# Minibinder design against a Pseudalkalibacillus YmaF family protein

The target is a YmaF family protein from Pseudalkalibacillus, possibly a single domain of it. The site combines several strands with neighbouring loops, including segments near both ends of the chain. The binder is a helical protein of 75 residues. All structures and binding outcomes here are computed, not measured.

Target sequence: MRKRPDVDWSKRPSHAHYFRTRAKEIDGHIHVLEGYSFPNNGSNTDDHTHRIEGLTTIDKDHQHVFNLRTGPPIPIPTGGHYHIFYGETREKDEHRHYFYCRTGNGLGYFPEGF

Starting binder: MKMEELKDLARRVKEAKDNPKEQRRVARELKRLAKKELFWLMRNAHRYSKEEQLKHHMTIALYIMFAEDTLDELN

A model of the two together, with the target as the first chain:
């Protein structure tokens, strides 16, 4: 059964989260996962998650693709919420990097033309 | 970055509402181009301020999701 879409196209706004973390070094180099989650119309009172997709930084002439979803929202006492995500980057050149990240608070931006 | 092309494709997806074959074709192209632009942005993020990065990333992500949701509705 398909879950509800992350974005309700009849509504505005949606939000996303900034993330930045270092993938665990296995063989003497470090990749950084940095960017913004995909948007979602959820709030800190539901169980929504965000899609996390992108490329790590380049180190020693390579980079890794990542594609996963966060866990559910974790409320921040002063307002808003964050998410946690973790996993491994895809294997390239016979190695992988393990990562764990807490996102920033939600950021709302809805570009013109939607 | 090819933001104007993404905007045009998104408009064409909406305009093809009554033509499922055409809507599927255009939505597939929108998804393809938007994913290509996402990875280009991530490789070239250093060229932009953090505010610009947020704006561009959110816009591209929304085009990807719009295309995917459209294709899902078409089965």
């Amino acid at each position: 059964m398909r879950k509800r879409p992350d974005v309700d196209w009849s509504k505005r706004p949606s939000h996303a989260h900034y993330f930045r973390t270092r993938a665990k070094e296995i063989d003497g180099h470090i990749h950084v996962l940095e960017g913004y989650s995909f948007p979602n119309n959820g709030s800190n009172t539901d169980d929504h998650t965000h899609r996390i997709e992108g490329l790590t930084t380049i180190d020693k002439d390579h980079q890794h693709v990542f594609n996963l979803r966060t866990g559910p929202p974790i409320p921040i006492p002063t307002g808003g919420h964050y998410h946690i995500f973790y996993g491994e980057t895809r294997e390239k050149d016979e190695h992988r990097h393990y990562f764990y990240c807490r996102t920033g608070n939600g950021l709302g931006y809805f570009p013109e033309g939607f | 970055m090819k933001m104007e092309e993404l905007k045009d494709l998104a408009r064409r997806v909406k305009e093809a509402k009554d033509n499922p074959k055409e809507q599927r074709r255009v939505a597939r192209e929108l998804k393809r181009l938007a994913k290509k632009e996402l990875f280009w942005l991530m490789r070239n993020a250093h060229r932009y301020s953090k505010e610009e990065q947020l704006k561009h990333h959110m816009t591209i992500a929304l085009y990807i999701m719009f295309a995917e949701d459209t294709l899902d509705e078409l089965n």

Initially, binder helix 3 runs across the target's Tyr36, Phe38, Pro39, Trp9 and Phe114, while helix 2 reaches the strand holding Glu53 to Leu55. Each variant is built on and compared with the incumbent, the best design so far. Mutations always refer to the binder.

## Leu38Arg

Binder Leu38, in helix 2, rests against the target's Phe38. Replacing it with arginine gives a large predicted loss, and the starting design stays. The arginine only grazes Phe38, and the salt bridge from binder Lys35 to target Glu53 disappears. In this setting, a hydrophobic contact seems to be traded for a charge that finds no partner.

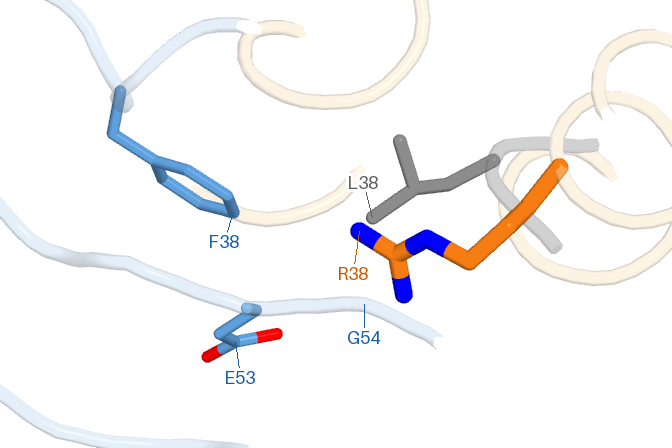
Leu38Arg near target Phe38, Glu53 and Gly54, with the old side chain gray, the new one orange and target residues blue. These views use one predicted model apiece and draw its polar contacts as dashes; a bond that most other predictions lack is treated as absent in the text.

## His57Phe

His57, in helix 3, lies against target Tyr36 and hydrogen bonds to its backbone. Predicted binding is improved with phenylalanine, and this variant becomes the incumbent. Phe57 gives up the hydrogen bond but spreads across target Tyr36, Ser37 and Phe38. A nonpolar ring probably suits this aromatic surface better than a polar one.

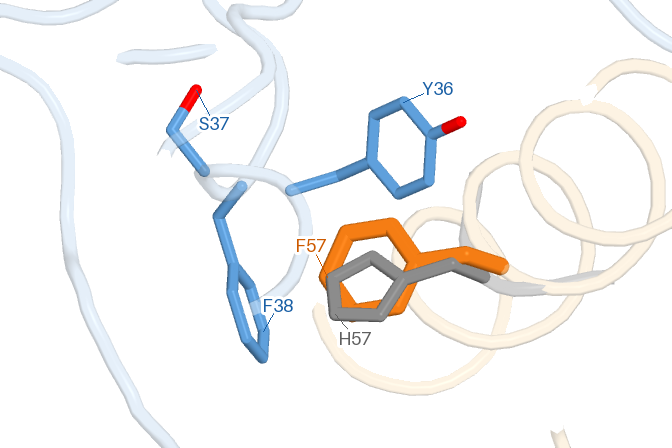
His57Phe beside target Tyr36, Ser37 and Phe38.

## Met58Ile/Phe66Leu/Glu68Trp

In helix 3, Met58 touches target His15, Ala16, Pro39 and Tyr109, Phe66 meets Trp9 and Phe114, and Glu68 pairs with Arg51. The combination brings a predicted loss and is dropped. Ile58 no longer reaches His15 or Pro39, Leu66 loses Phe114, and Trp68 lies against Arg2 and Arg51 with no salt bridge. Either the shorter reach or the missing charge could be responsible.

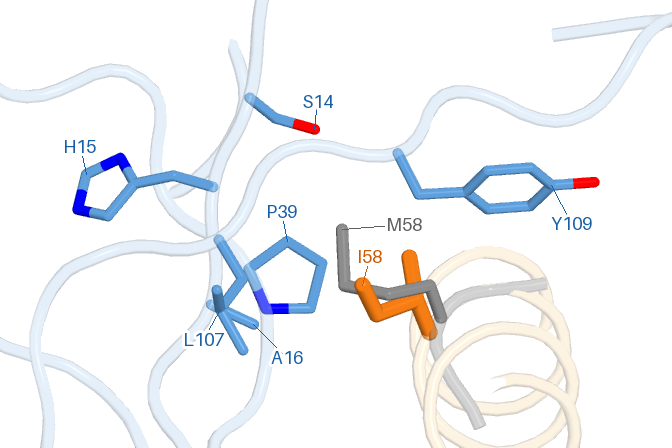
Met58Ile among target Ser14, His15, Ala16, Pro39, Leu107 and Tyr109.

## Thr59Arg/Leu62Trp/Tyr63Leu

These helix 3 positions face the target's terminal loops: Thr59 touches Pro111, Leu62 sits among Val7, Trp9, Pro39, Pro111 and Phe114, and Tyr63 meets Phe114. Predicted binding is greatly reduced, so the incumbent stands. Yet the old contacts survive, Arg59 adds a hydrogen bond to the target's Glu112 backbone, and Trp62 also reaches Phe110. The contacts do not explain the loss, though crowding by tryptophan is one possibility.

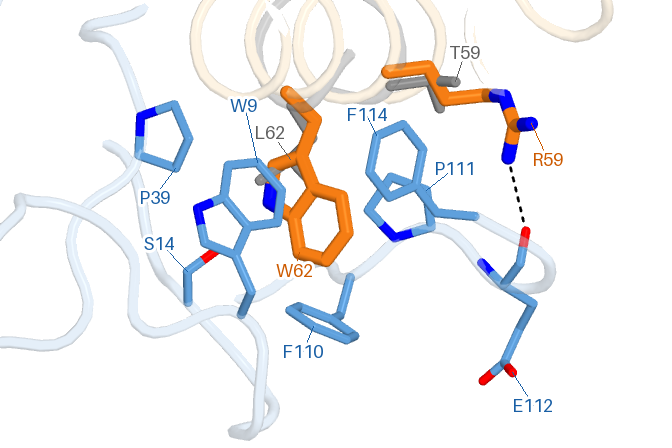
Leu62Trp and Thr59Arg with target Trp9, Pro39, Phe110, Pro111, Glu112 and Phe114.

## Phe57Val

Binder Phe57 spans target Tyr36, Ser37 and Phe38. With valine, predicted binding is reduced, and phenylalanine stays. Val57 touches only Tyr36, which suggests that being nonpolar is not enough here and that the ring's size matters too.

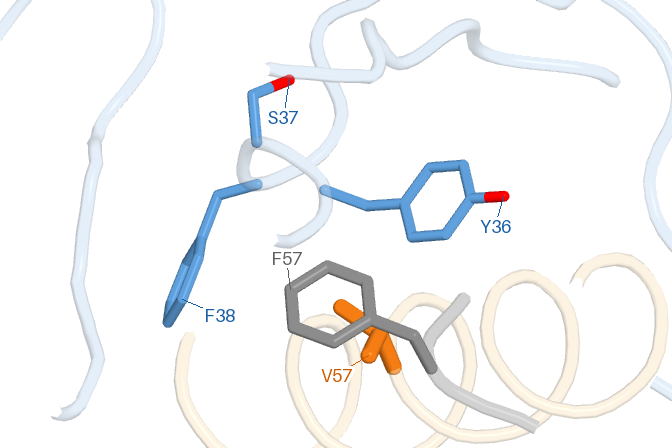
Phe57Val next to target Tyr36, Ser37 and Phe38.

## Gln53Met/Leu54Val/Ala61His

Along helix 3, Gln53 brushes target Tyr36, Leu54 contacts Tyr36 and Leu107, and Ala61 sits against Phe38 and Pro39. A large predicted loss follows, and none of the mutations is kept. Met53 remains peripheral and Val54 loses Leu107. His61 hydrogen bonds to the target's Ser37 backbone, but binder Leu38 and Phe57 both lose touch with target Phe38. The bulkier histidine may wedge the surfaces apart, although it is not tested alone.

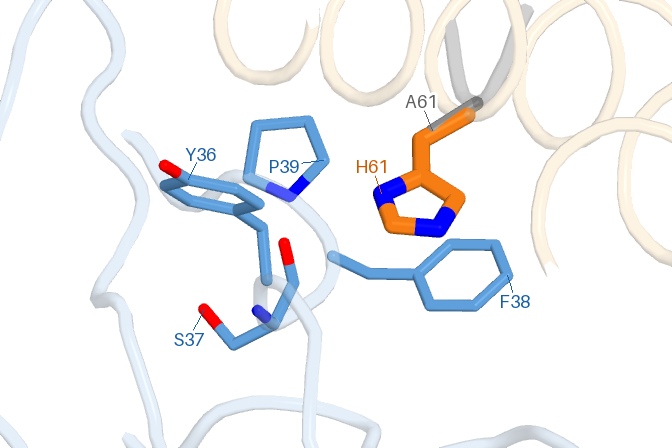
Ala61His against target Tyr36, Ser37, Phe38 and Pro39.

## Lys50Ala/Met65Phe/Glu68Asp

At opposite ends of helix 3, Lys50 forms a salt bridge with target Glu34, and Glu68 with Arg51. Met65 touches target Asp6, Val7, Trp9, Phe38 and Pro39. This variant is set aside after a large predicted loss. Ala50 keeps its backbone hydrogen bond to Tyr36 but has no charge, Asp68 appears too short to reach Arg51, and Phe65 loses Trp9. The broken salt bridges are a plausible cause, but cannot be separated from the change at 65.

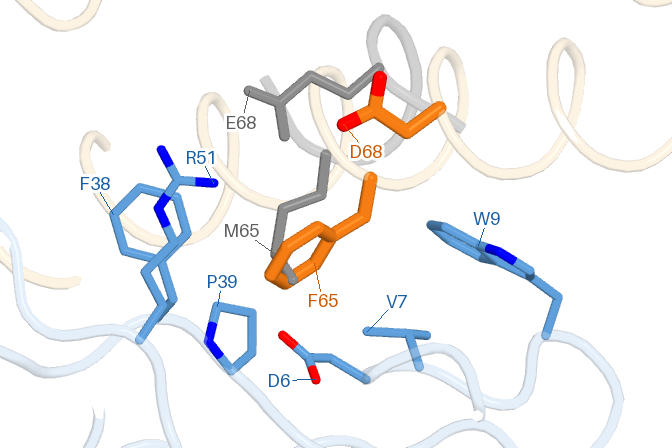
Met65Phe and Glu68Asp with target Asp6, Val7, Trp9, Phe38, Pro39 and Arg51.

## Leu62Phe

Leu62 occupies the pocket lined by target Val7, Trp9, Pro39, Pro111 and Phe114. Phenylalanine alone produces a predicted loss and is not adopted. The ring keeps those neighbours and adds Ser14 and Phe110, so missing contacts are not the explanation. It may fit less comfortably in this version of the interface.

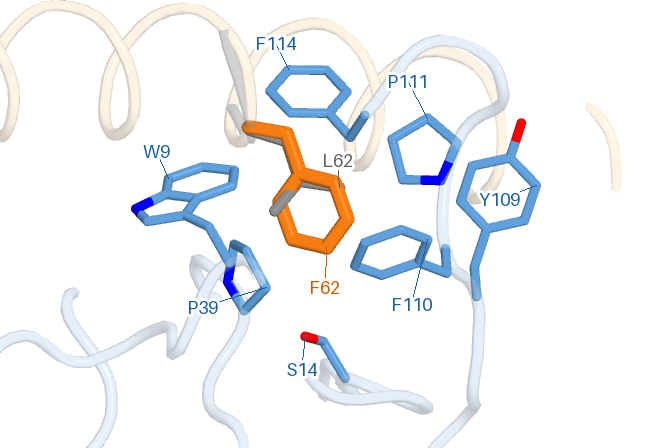
Leu62Phe among target Trp9, Ser14, Pro39, Tyr109, Phe110, Pro111 and Phe114.

## Ala45Ile/Ala61Ser/Met65Leu

Ala45, in helix 2, has no stable contact with the target. Ala61 touches target Phe38 and Pro39, as does Met65, which also reaches Asp6, Val7 and Trp9. Together the mutations give a predicted gain and make a new incumbent.

Ile45 now meets target Glu34, Ser61 stays on Phe38, and Leu65 keeps Trp9, Phe38 and Pro39. Binder Gln53 gains a hydrogen bond to Tyr36 and Lys35 regains its salt bridge to Glu53, although Phe57 draws away from Ser37 and Phe38. The binder may be seated better along the strands, but no single mutation can be credited.

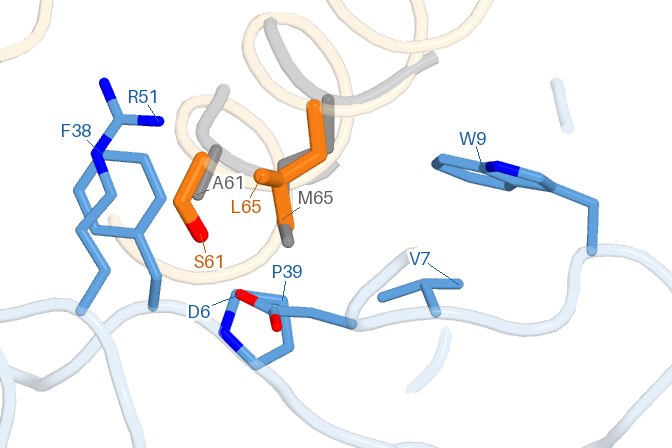
Met65Leu and Ala61Ser with target Asp6, Val7, Trp9, Phe38, Pro39 and Arg51.

## His46Arg

His46, in helix 2, hydrogen bonds to target Glu34. Arginine leaves predicted binding essentially unchanged, and the incumbent remains. Despite its complementary charge, Arg46 makes no lasting contact, so the original hydrogen bond probably contributes little.

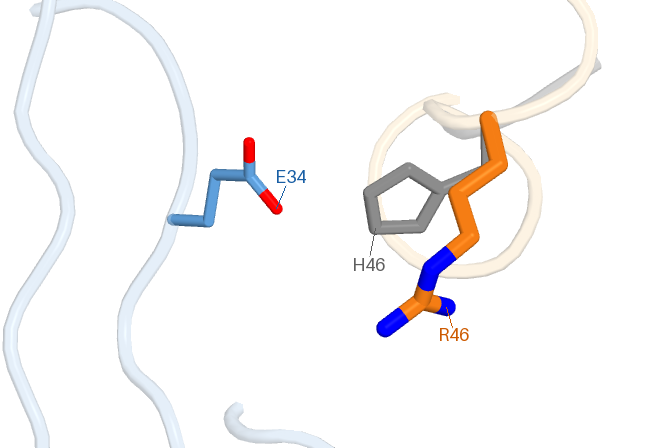
His46Arg near target Glu34.

## Leu62Phe/Leu65Gly/Phe66Val

Binder Leu62, Leu65 and Phe66 cluster around target Trp9, between them also covering Val7, Phe38, Pro39, Pro111 and Phe114. The result is a predicted loss, and the mutations are discarded. Phe62 touches only Trp9, while Gly65 and Val66 hardly reach it. Binder Leu54 and Lys55 also lose target Tyr109. Removing so much side chain probably dismantles the hydrophobic cluster, and glycine may weaken the helix.

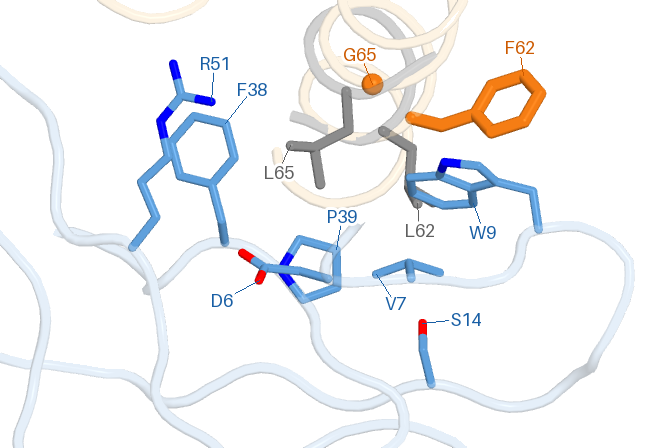
Leu62Phe and Leu65Gly with target Val7, Trp9, Ser14, Phe38 and Pro39.

## Leu54Tyr

Leu54 now lies among target Tyr36, Leu107 and Tyr109. Predicted binding is reduced with tyrosine, so leucine stays. Tyr54 keeps these neighbours and hydrogen bonds to the Leu107 backbone, but binder Gln53 loses its bond to Tyr36. The larger ring may shift this end of helix 3, costing more than the new bond returns.

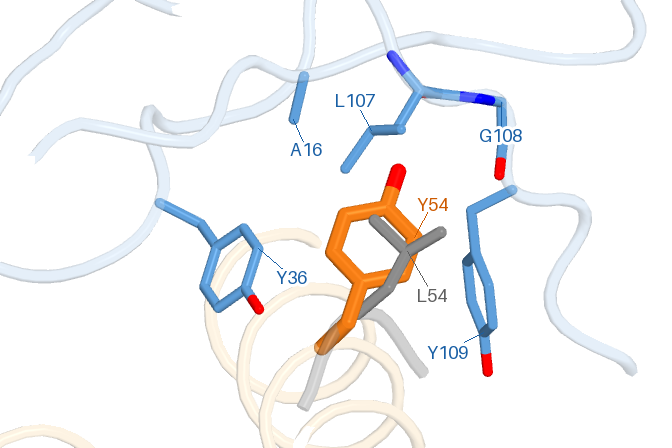
Leu54Tyr among target Ala16, Tyr36, Leu107, Gly108 and Tyr109.

## Asp69Glu

Asp69, late in helix 3, accepts a hydrogen bond from target Trp9. Glutamate makes no appreciable difference to predicted binding and is not carried forward. Glu69 keeps the bond, though binder Leu65 slips off Trp9. Either length of acidic side chain seems able to serve the indole NH.

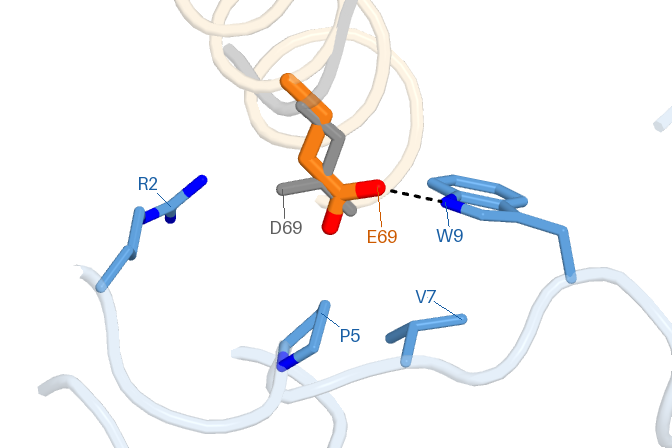
Asp69Glu near target Arg2, Pro5, Val7 and Trp9.

## Leu62Phe

This mutation is now made alone on the incumbent carrying Ile45, Ser61 and Leu65, where Leu62 still contacts target Val7, Trp9, Pro39, Pro111 and Phe114. Predicted binding is about the same, and leucine is retained. Phe62 again adds Ser14 and Phe110, and binder Ser61 picks up Pro39. The altered neighbours may accommodate the ring better than before, but its extra surface still brings no advantage.

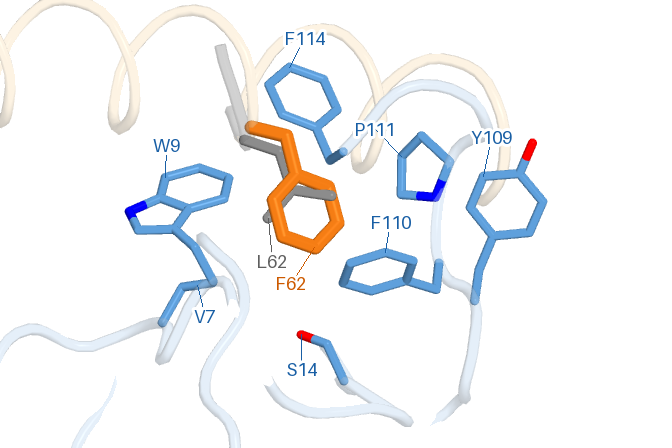
Leu62Phe with target Val7, Trp9, Ser14, Phe110, Pro111 and Phe114.

## Leu6Met/Leu38Arg/Tyr63His

Leu6, in helix 1, has no consistent target contact, Leu38 rests on target Phe38, and Tyr63 touches Phe114. Predicted binding is improved, and this variant takes over as the incumbent.

Met6 stays off the target and His63 keeps Phe114. Arg38 now lies against Phe38 while hydrogen bonding to the backbones of target Tyr36 and Glu53. Binder Met58 also gains Ser14, and Ser61 gains Pro39. Arginine's new polar partners may explain the contrast with its large predicted loss in the starting design, although the accompanying mutations could also contribute.

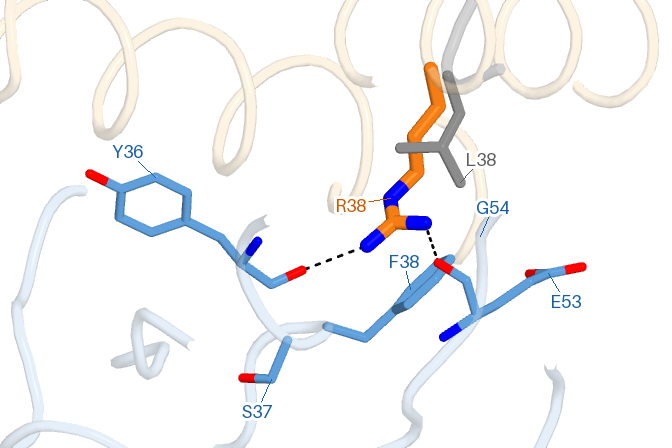
Leu38Arg with target Tyr36, Ser37, Phe38, Glu53 and Gly54.

## Leu54Val

Leu54 contacts target Tyr36, Leu107 and Tyr109. With valine, predicted binding holds roughly level, and the incumbent is kept. Val54 loses Tyr109, and binder Lys50 loses a hydrogen bond to target Tyr18. The position seems to tolerate shrinking better than enlargement, which hints that valine was not the main problem in Gln53Met/Leu54Val/Ala61His.

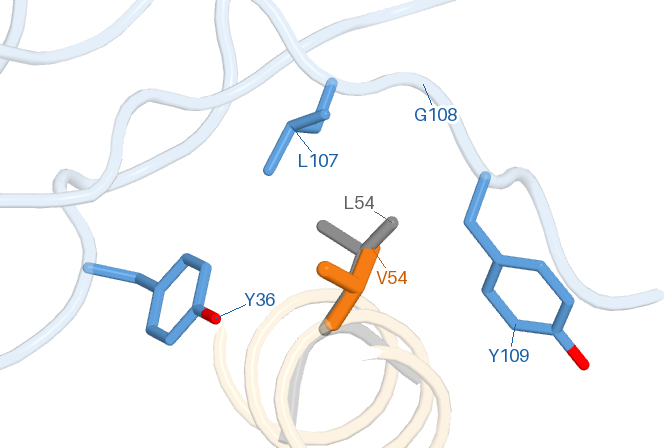
Leu54Val beside target Tyr36, Leu107, Gly108 and Tyr109.

## The final design

The best design carries Leu6Met/Leu38Arg/Ala45Ile/His57Phe/Ala61Ser/Tyr63His/Met65Leu. It shows a large predicted gain over the start, and its interface is modelled with confidence.

Final binder: MKMEEMKDLARRVKEAKDNPKEQRRVARELKRLAKKERFWLMRNIHRYSKEEQLKHFMTISLHILFAEDTLDELN

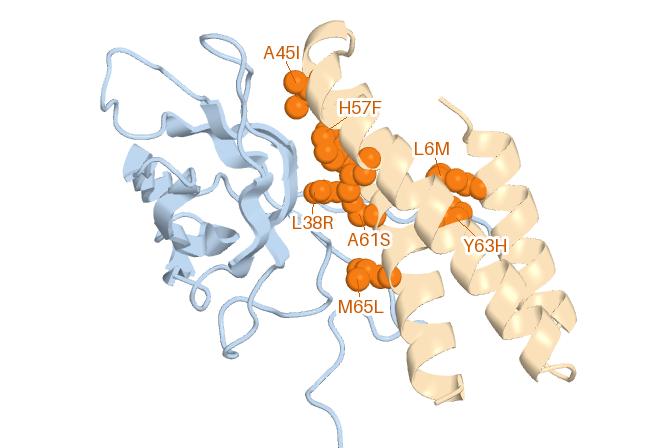
The final complex, with the target pale blue, the binder pale orange and side chains that differ from the start as orange spheres.

## What the target wants

The predictions favor a largely hydrophobic face on binder helix 3. Phenylalanine at 57, against target Tyr36, does better than histidine or valine and is the only gain traced to a single mutation. Leucine or valine suits 54, and a small residue appears to suit 61, over target Phe38 and Pro39. Leu62, Leu65 and Phe66 cover the patch around target Trp9, while Met58 reaches between His15, Pro39 and Tyr109.

Around this core, the favored designs keep Glu68 opposite target Arg51 and an acidic residue at 69 for Trp9. In helix 2, Ile45 meets target Glu34, and Arg38 is favored only in a setting where it bonds to the target backbone.

The predictions argue against aromatic bulk at 54 or 62 and, less certainly because the evidence comes from combined mutations, against enlarging 61, stripping 65 and 66, or removing the salt bridges of helix 3. Added contacts alone do not ensure a predicted gain on this target.